Nanobody design against bacterial Cas2

A phenylalanine, set among aliphatic side chains on the strands of the CRISPR-associated endoribonuclease Cas2, marked the site covered by this nanobody. Structures and outcomes alike were computed, so experiments might show different effects on binding.

Target sequence: MYCILVYDISDKRVAKVLKHCRQFLNWIQNSVFEGELTEAKIEEMLIGIKKIIKKEEDSVILFSMQSNKYLKKEILGVEKSQLISNYI

Starting nanobody: QVQLQESGGGLVQAGGSLRLSCAASGNIADLNLMGWYRQAPGKEREFVASIFDEDILMYADSVKGRFTISRDNAKNTVYLQMNSLKPEDTAVYYCAVINIRRRRHLSLEEYWGQGTQVTVSS

Structure prediction before any mutation:
Amino acid sequence: MYCILVYDISDKRVAKVLKHCRQFLNWIQNSVFEGELTEAKIEEMLIGIKKIIKKEEDSVILFSMQSNKYLKKEILGVEKSQLISNYI
Amino acid sequence: QVQLQESGGGLVQAGGSLRLSCAASGNIADLNLMGWYRQAPGKEREFVASIFDEDILMYADSVKGRFTISRDNAKNTVYLQMNSLKPEDTAVYYCAVINIRRRRHLSLEEYWGQGTQVTVSS
Repeated sequence: MYCILVYDISDKRVAKVLKHCRQFLNWIQNSVFEGELTEAKIEEMLIGIKKIIKKEEDSVILFSMQSNKYLKKEILGVEKSQLISNYI
Repeated sequence: QVQLQESGGGLVQAGGSLRLSCAASGNIADLNLMGWYRQAPGKEREFVASIFDEDILMYADSVKGRFTISRDNAKNTVYLQMNSLKPEDTAVYYCAVINIRRRRHLSLEEYWGQGTQVTVSS
């Protein structure tokens, strides 16, 4: 399952989040990781991110290609996209 | 605002090829996803392909190996090369741009084109 992760995380927590995410994905530019993960590895990664971030301040968006017919997005933290479906 | 203009649809025989184009104009974010979706009559809209930057490509299983997505960042234009077309590919094809803005927080903006008809005859 191919993934793109985009983040905006406070300086207090960003280093810890990056260290966690580098175990799963490749950093490609400021605020962006990409790579291929199993569904189980995605779950493991997101659980670790949730333990580090502050939901009121930090934002993480994961785009993942579902093998059927949809591009799924998953939002952690501050949401600005309430009108956008989880599937595109 | 972002405006999207699709072109390149039409009628083609099975086994044939078409190339779709989508020109995006307006306030396109530095971080964005461009892609193609399709909707056949009586069916839900489905994902076809998307591209992040110029080299991160995603495809639906039904089109992998037959369709190729690409983009020209200088023109903010995304393309879909459709080869080995099948009657099952008949649909209205929609271009989409998802802006990813980083002000205080991440925010997503979705923009959709009006669609272009692709009809594949047997």

Numbering runs sequentially along each chain, not by an antibody scheme. That phenylalanine, Cas2 F63, lay against CDR1 and CDR3. CDR2 covered Cas2 I4 and its neighbours, while the framework met Cas2 K69, Y70 and I88. All swaps were in the nanobody, and each mutant was made from and compared with the baseline, the best design up to that point.

Mutant 1. R102→Q/L106→Y changed CDR3, where R102 hydrogen-bonded to Cas2 S31 and L106 nestled among Cas2 V6, Y7, D8 and S59 through I61. The pair was predicted to weaken binding greatly. No reliable pose emerged. Tyrosine may have been too bulky for the leucine's niche, though either swap could have been responsible.

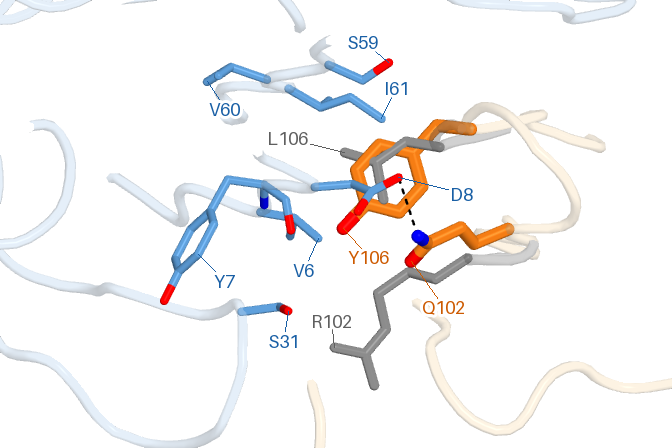
R102→Q/L106→Y near Cas2 V6, D8, S31 and I61, with old side chains gray, new ones orange and target residues blue. Dashes in these pictures mark polar contacts in a single prediction; a bond that most other predictions lack is treated as absent in the text.

Mutant 2. R103→Y/H105→F replaced an arginine with no lasting target contact and a histidine resting on Cas2 V78. Predicted binding was essentially unchanged, and the baseline stayed. Y103 found no steady partner, while F105 lay against Cas2 V78 and K80, suggesting that one ring served about as well as another.

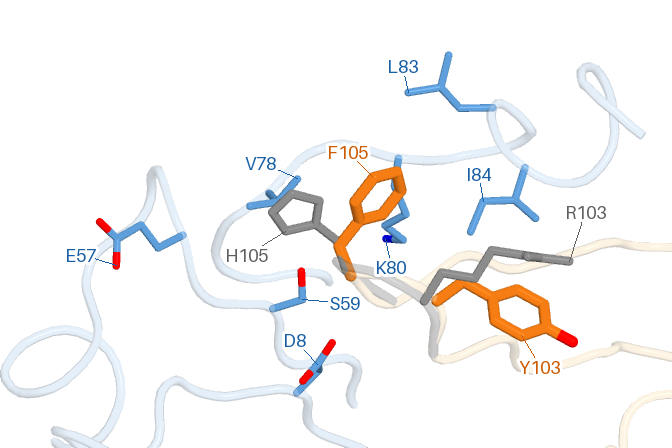
R103→Y/H105→F with Cas2 D8, V78 and K80.

Mutant 3. L31→P/F52→I altered CDR1 L31, which touched Cas2 V32, and CDR2 F52, which covered Cas2 I4, I28 and V32. The result was a large predicted loss. The model could not place this mutant with confidence. Proline may have distorted CDR1, or the β-branched isoleucine may have fitted poorly.

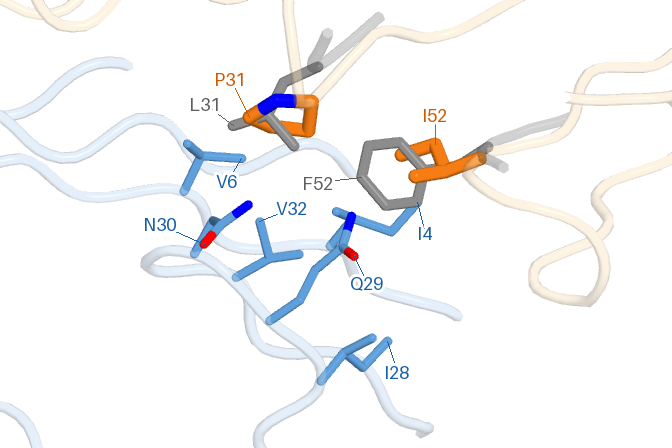
L31→P/F52→I beside Cas2 I4, I28 and V32.

Mutant 4. In L33→I/I100→T/S107→A, the original L33 and I100 both met Cas2 F63, I100 also reached Cas2 V6, and S107 leaned on Cas2 K80. The mutant came out behind in the prediction. Its pose was uncertain, but a smaller, more polar threonine plausibly made a poorer cover for the hydrophobic strands.

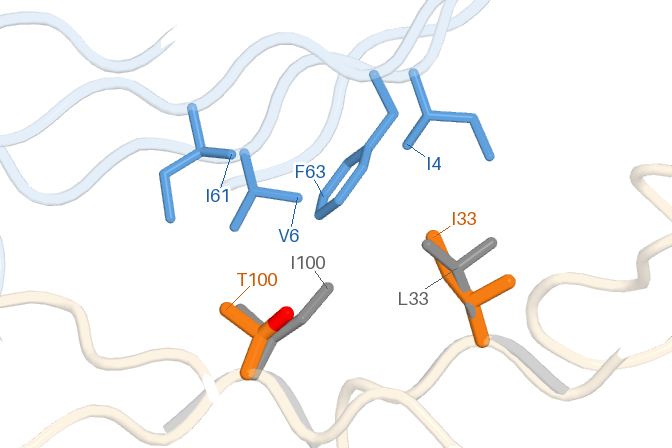
L33→I/I100→T over Cas2 V6, I61 and F63.

Mutant 5. H105→G/S107→E changed the CDR3 residues lying against Cas2 V78 and K80, respectively. This was predicted to strengthen binding, and both swaps entered the baseline. The G105 backbone hydrogen-bonded to Cas2 D8, the backbones of nanobody R103 and R104 bonded to Cas2 K80, and E107 packed against that lysine. Glycine's flexibility may have let the loop settle into these bonds, although its effect was not separated from the glutamate's.

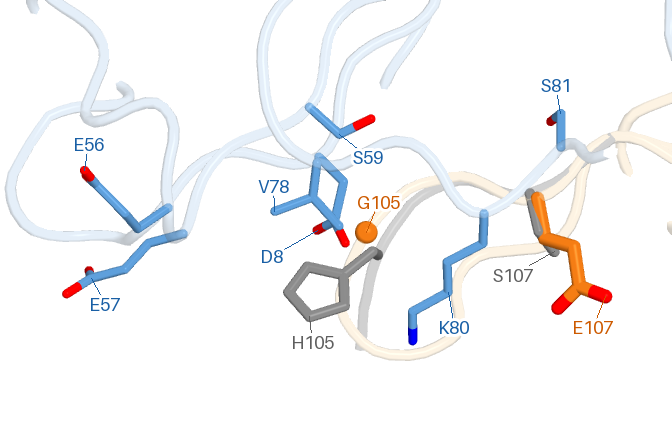
H105→G/S107→E with Cas2 D8, V78 and K80.

Mutant 6. L33→W/Y59→N/G105→E replaced the leucine on Cas2 F63, a tyrosine grazing Cas2 M65 and the glycine bonded to Cas2 D8. A predicted loss followed. W33 spread over Cas2 I4, F63 and L71, N59 held no contact, and E105 traded the D8 bond for packing on Cas2 V78 and K80. That trade, along with lost framework contacts to Cas2 K69 and L71, may have outweighed the tryptophan's wider reach.

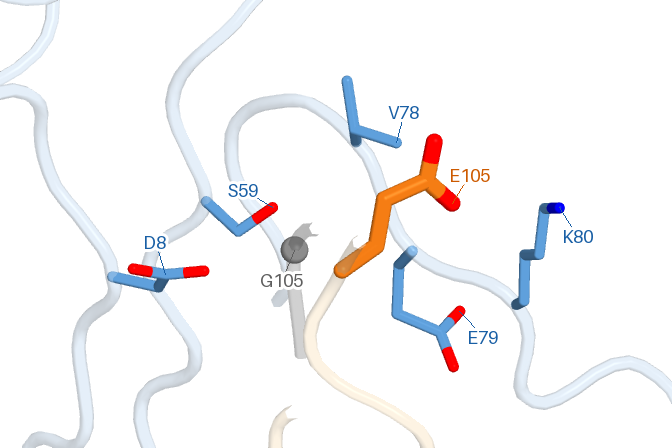
G105→E near Cas2 D8, V78 and K80.

Mutant 7. L33→G/I100→L returned to the pair that had started out over Cas2 F63, with I100 also on Cas2 V6. The mutant fell far behind in the prediction. It had no dependable pose. Removing the side chain at 33 probably left a gap that an isomer at 100 could not fill.

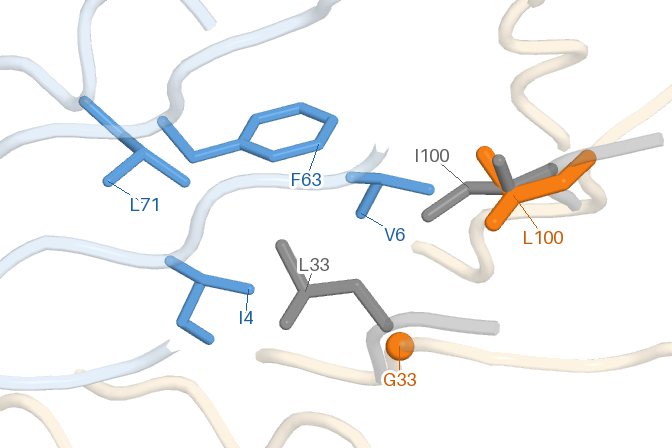
L33→G/I100→L laid onto the earlier design's pose, with Cas2 V6 and F63.

Mutant 8. D53→L/I56→L changed CDR2, where D53 had no steady partner and I56 touched Cas2 Y2, I4, I28 and E34. The pair gave a predicted gain and became the baseline. L53 packed on Cas2 Q29, while L56 kept its predecessor's partners except Y2, and nanobody F52 left Cas2 I28. Replacing an unpaired charge with a side chain that could pack was a plausible source of the gain.

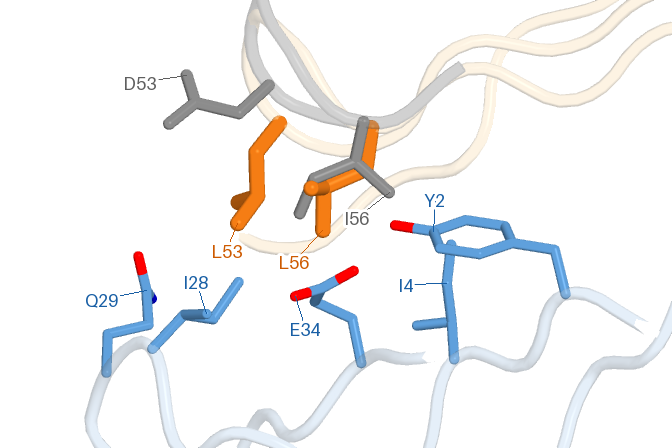
D53→L/I56→L with Cas2 I4, I28, Q29 and E34.

Mutant 9. F52→L/R102→H/E107→V altered the phenylalanine on Cas2 I4 and V32, the arginine that by then bonded to Cas2 S31 and formed a salt bridge with Cas2 D8, and the glutamate on Cas2 K80. It came out ahead in the prediction, and all three swaps were kept. L52 held only I4, H102 hydrogen-bonded to and packed on D8, and V107 stayed on K80. Nanobody M58 reached Cas2 F63, but other contacts disappeared, leaving the gain without a clear explanation.

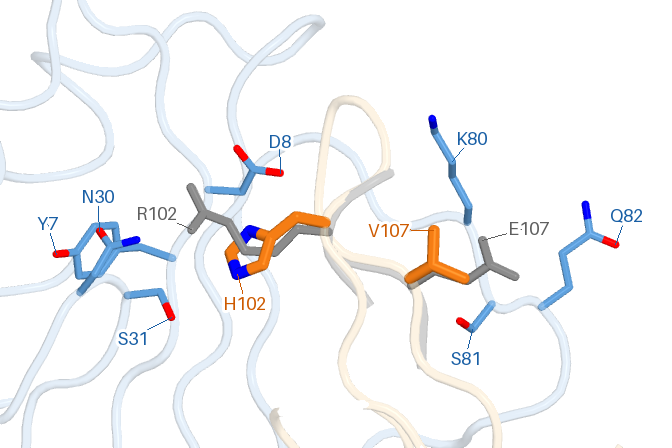
R102→H/E107→V near Cas2 D8, S31 and K80.

Mutant 10. M58→E/G105→A/L108→I replaced a methionine spanning Cas2 Y2, C3, I4, F63, M65 and L71, the glycine bonded to Cas2 D8, and a leucine on Cas2 I61 and K73 whose backbone bonded to Cas2 S81. Predicted binding weakened sharply. No convincing pose was found. Burying a carboxylate in the methionine's hydrophobic patch was probably costly, though the CDR3 swaps were suspects too.

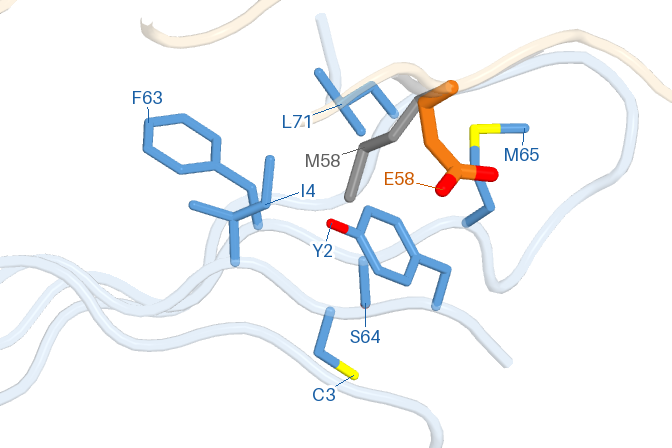
M58→E laid onto the earlier design's pose, among Cas2 Y2, I4, F63, M65 and L71.

Mutant 11. L57→E/L108→I paired a position that only brushed Cas2 Y2 with the leucine on Cas2 I61, K73 and S81. The predicted loss was large. E57 stayed peripheral, I108 retained only I61, and nanobody M58 lost Cas2 C3, F63 and M65. Branching nearer the backbone may have shortened the reach of 108, although the new charge beside M58 could also have mattered.

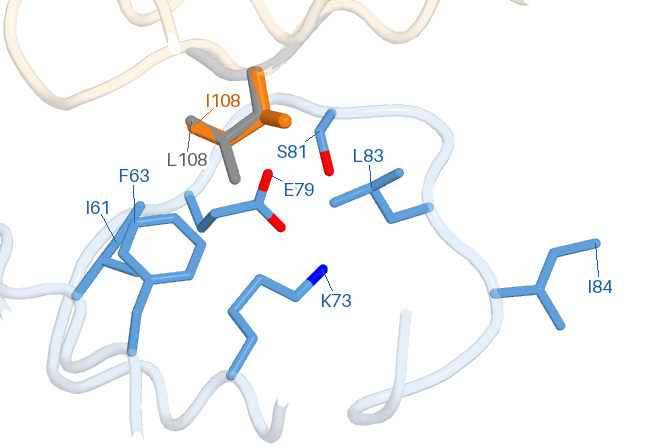
L108→I with Cas2 I61, K73 and S81.

Mutant 12. G105→N/L108→H changed the residues whose backbones bonded to Cas2 D8 and S81. Together they were predicted to weaken binding severely. N105 moved onto Cas2 V78, and H108 hydrogen-bonded to Cas2 K73, which also formed a salt bridge with nanobody E110. These additions apparently could not replace the packing on Cas2 I61 or the backbone bonds to Cas2 D8, K80 and S81, all of which vanished.

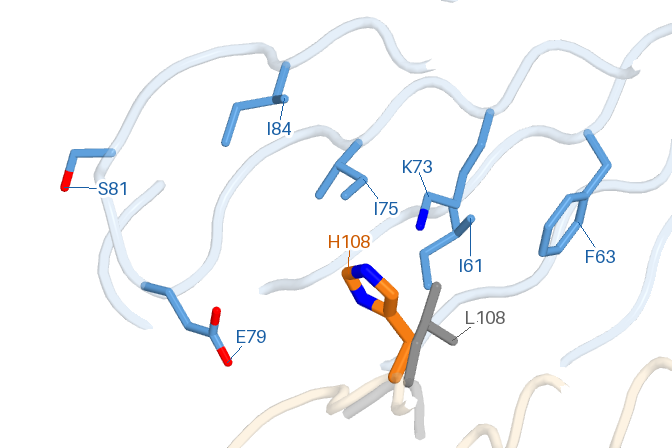
L108→H beside Cas2 I61, K73 and S81.

Mutant 13. I100→T/H102→K replaced the isoleucine on Cas2 V6 and the histidine bonded to Cas2 D8. The prediction put it well behind the baseline. T100 scarcely reached V6, and K102 lay against D8 but bonded to Cas2 S31 instead. Thinner hydrophobic cover at 100 was a likely cause, consistent with mutant 4.

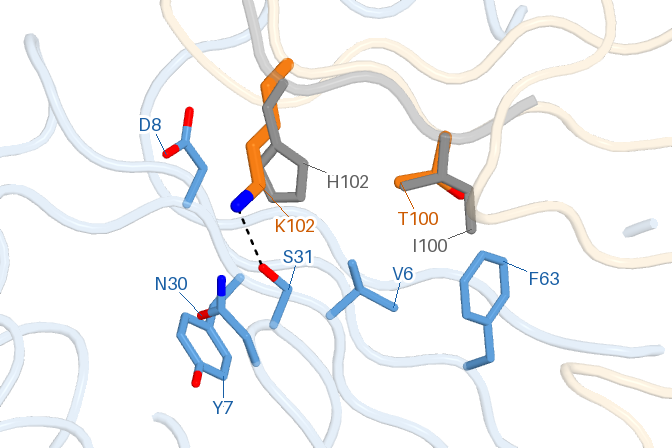
I100→T/H102→K with Cas2 V6, D8 and S31.

Mutant 14. L57→T/H102→R/E110→D changed residues that skimmed Cas2 Y2, bonded to Cas2 D8 and rested on Cas2 I84, respectively. It came out level in the prediction and was not adopted. T57 remained marginal, R102 packed on D8 without the hydrogen bond, and D110 only grazed Cas2 Q82. Neither that bond nor the I84 contact seemed essential.

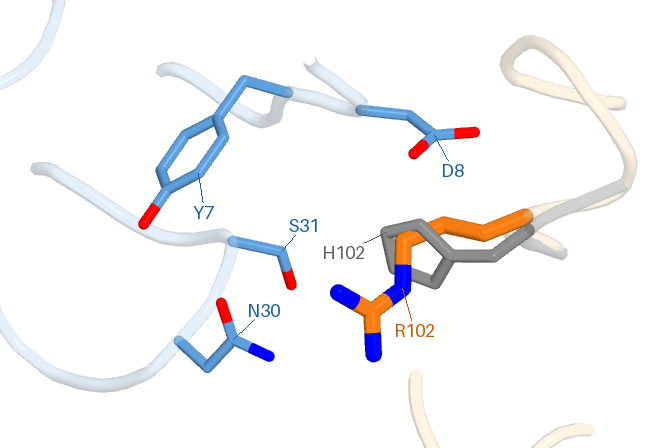
H102→R near Cas2 D8 and S31.

Mutant 15. L57→F/I98→S/L108→F altered the leucine near Cas2 Y2, the isoleucine on Cas2 I88 and the leucine on Cas2 I61 and K73. A heavy predicted loss resulted. F57 remained at the edge, and S98 lost hold of the target. F108 met Cas2 F63, K73 and S81 and made a backbone bond to Cas2 Q82, but left I61. Uncovering I61 and I88 may have cost more than the ring supplied.

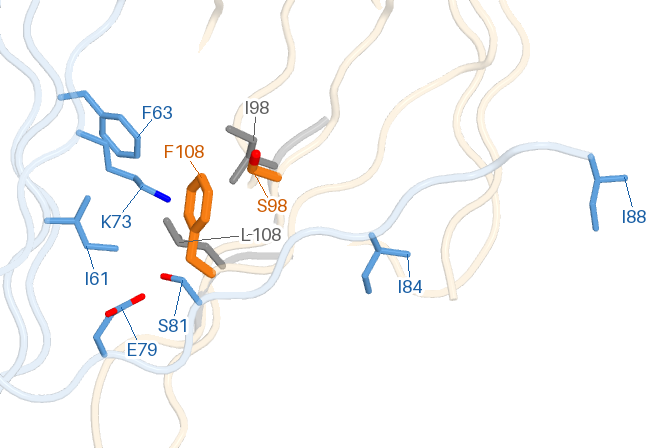
I98→S/L108→F with Cas2 I61, F63, K73 and I88.

Mutant 16. L53→Y/I100→Y/L108→G replaced aliphatic side chains on Cas2 Q29, V6 and I61, respectively. This was predicted to weaken binding drastically. With no trustworthy pose, crowding at 100 and a cavity at 108 remained only plausible explanations.

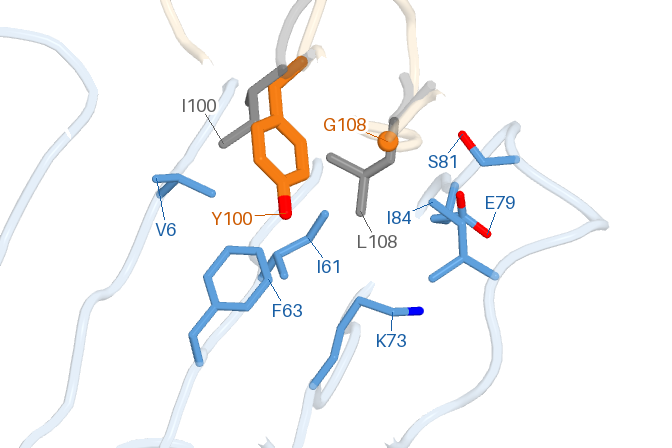
I100→Y/L108→G laid onto the earlier design's pose, with Cas2 V6, I61 and K73.

Mutant 17. L106→D/L108→W changed both CDR3 leucines on Cas2 I61, of which L106 also covered Cas2 V6 through D8 and bonded through its backbone to Cas2 S59. The mutant trailed by a wide margin in the prediction. D106 withdrew to a faint contact with Cas2 K80, W108 shifted onto Cas2 V6, S59, I61 and K80, and the R103 and R104 backbone bonds were lost. Aspartate probably suited neither the hydrophobic niche nor the nearby charge of Cas2 D8.

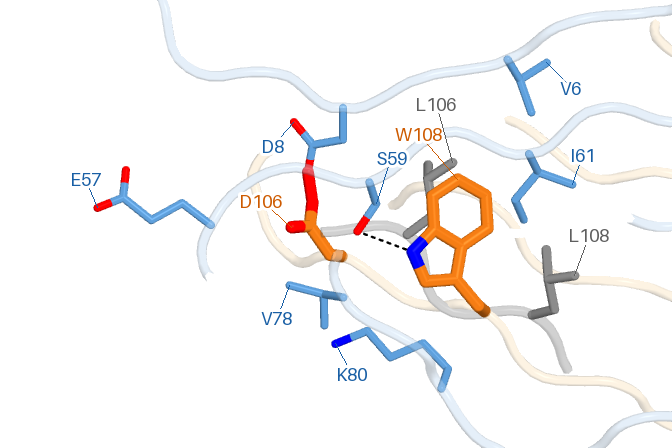
L106→D/L108→W among Cas2 V6, D8, S59, I61 and K80.

Mutant 18. L53→R/G105→P replaced the leucine on Cas2 Q29 and the glycine bonded to Cas2 D8. The outcome was a predicted loss. R53 hydrogen-bonded to Q29 and P105 rested on Cas2 V78 and K80, but neither P105 nor nanobody H102 bonded to D8. Proline has no backbone NH to donate and restricts the loop, which may have contributed.

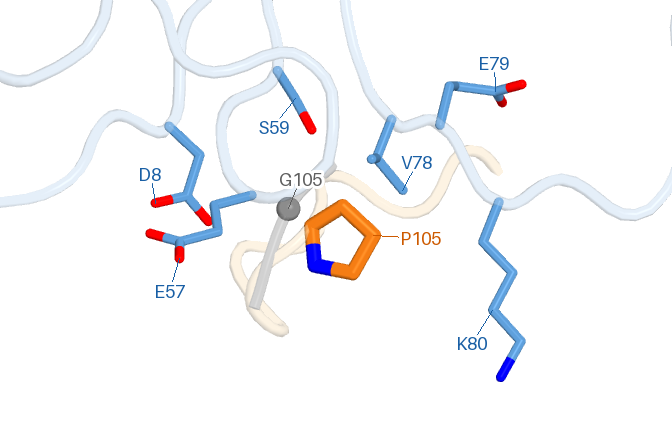
G105→P near Cas2 D8, V78 and K80.

Mutant 9 was the best design overall, carrying F52→L/D53→L/I56→L/R102→H/H105→G/S107→V relative to the start. It came out far ahead of the starting nanobody in the prediction, with a moderately confident interface.

Final nanobody: QVQLQESGGGLVQAGGSLRLSCAASGNIADLNLMGWYRQAPGKEREFVASILLEDLLMYADSVKGRFTISRDNAKNTVYLQMNSLKPEDTAVYYCAVINIRHRRGLVLEEYWGQGTQVTVSS

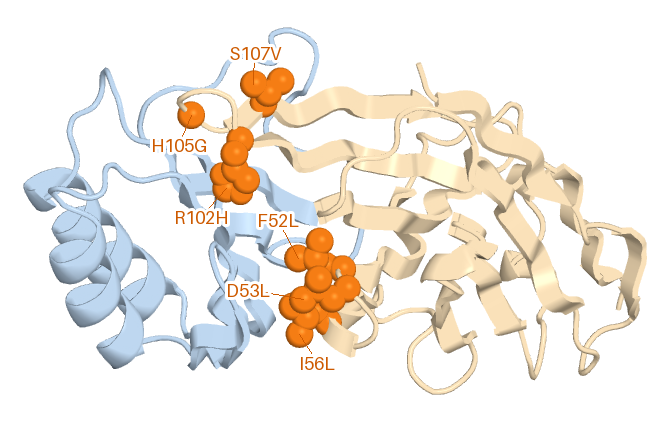
The final complex, with Cas2 pale blue, the nanobody pale orange and side chains that differ from the start as orange spheres.

The predictions favored aliphatic cover for the Cas2 strands: nanobody L33 on Cas2 F63, I100 on V6, L106 between V6 and I61, and L108 on I61 and K73. Every mutant that altered one of these fell behind, even with an isomer, though no swap was tested alone. Nanobody M58 over Cas2 I4, F63 and L71, and I98 on Cas2 I88, also appeared worth keeping, while the unchanged framework around F47 held Cas2 K69 through L71.

At the polar edge, the predictions favored glycine at nanobody 105, with backbone bonds from CDR3 to Cas2 D8 and K80. Histidine or arginine served at 102, leucines suited 52, 53 and 56, and glutamate or valine could lie against Cas2 K80 from 107. The changes to avoid, on this computed evidence, were acidic residues at 58 or 106, reshaped or more polar side chains at 100 or 108, and any side chain at 105 that displaced its backbone bond.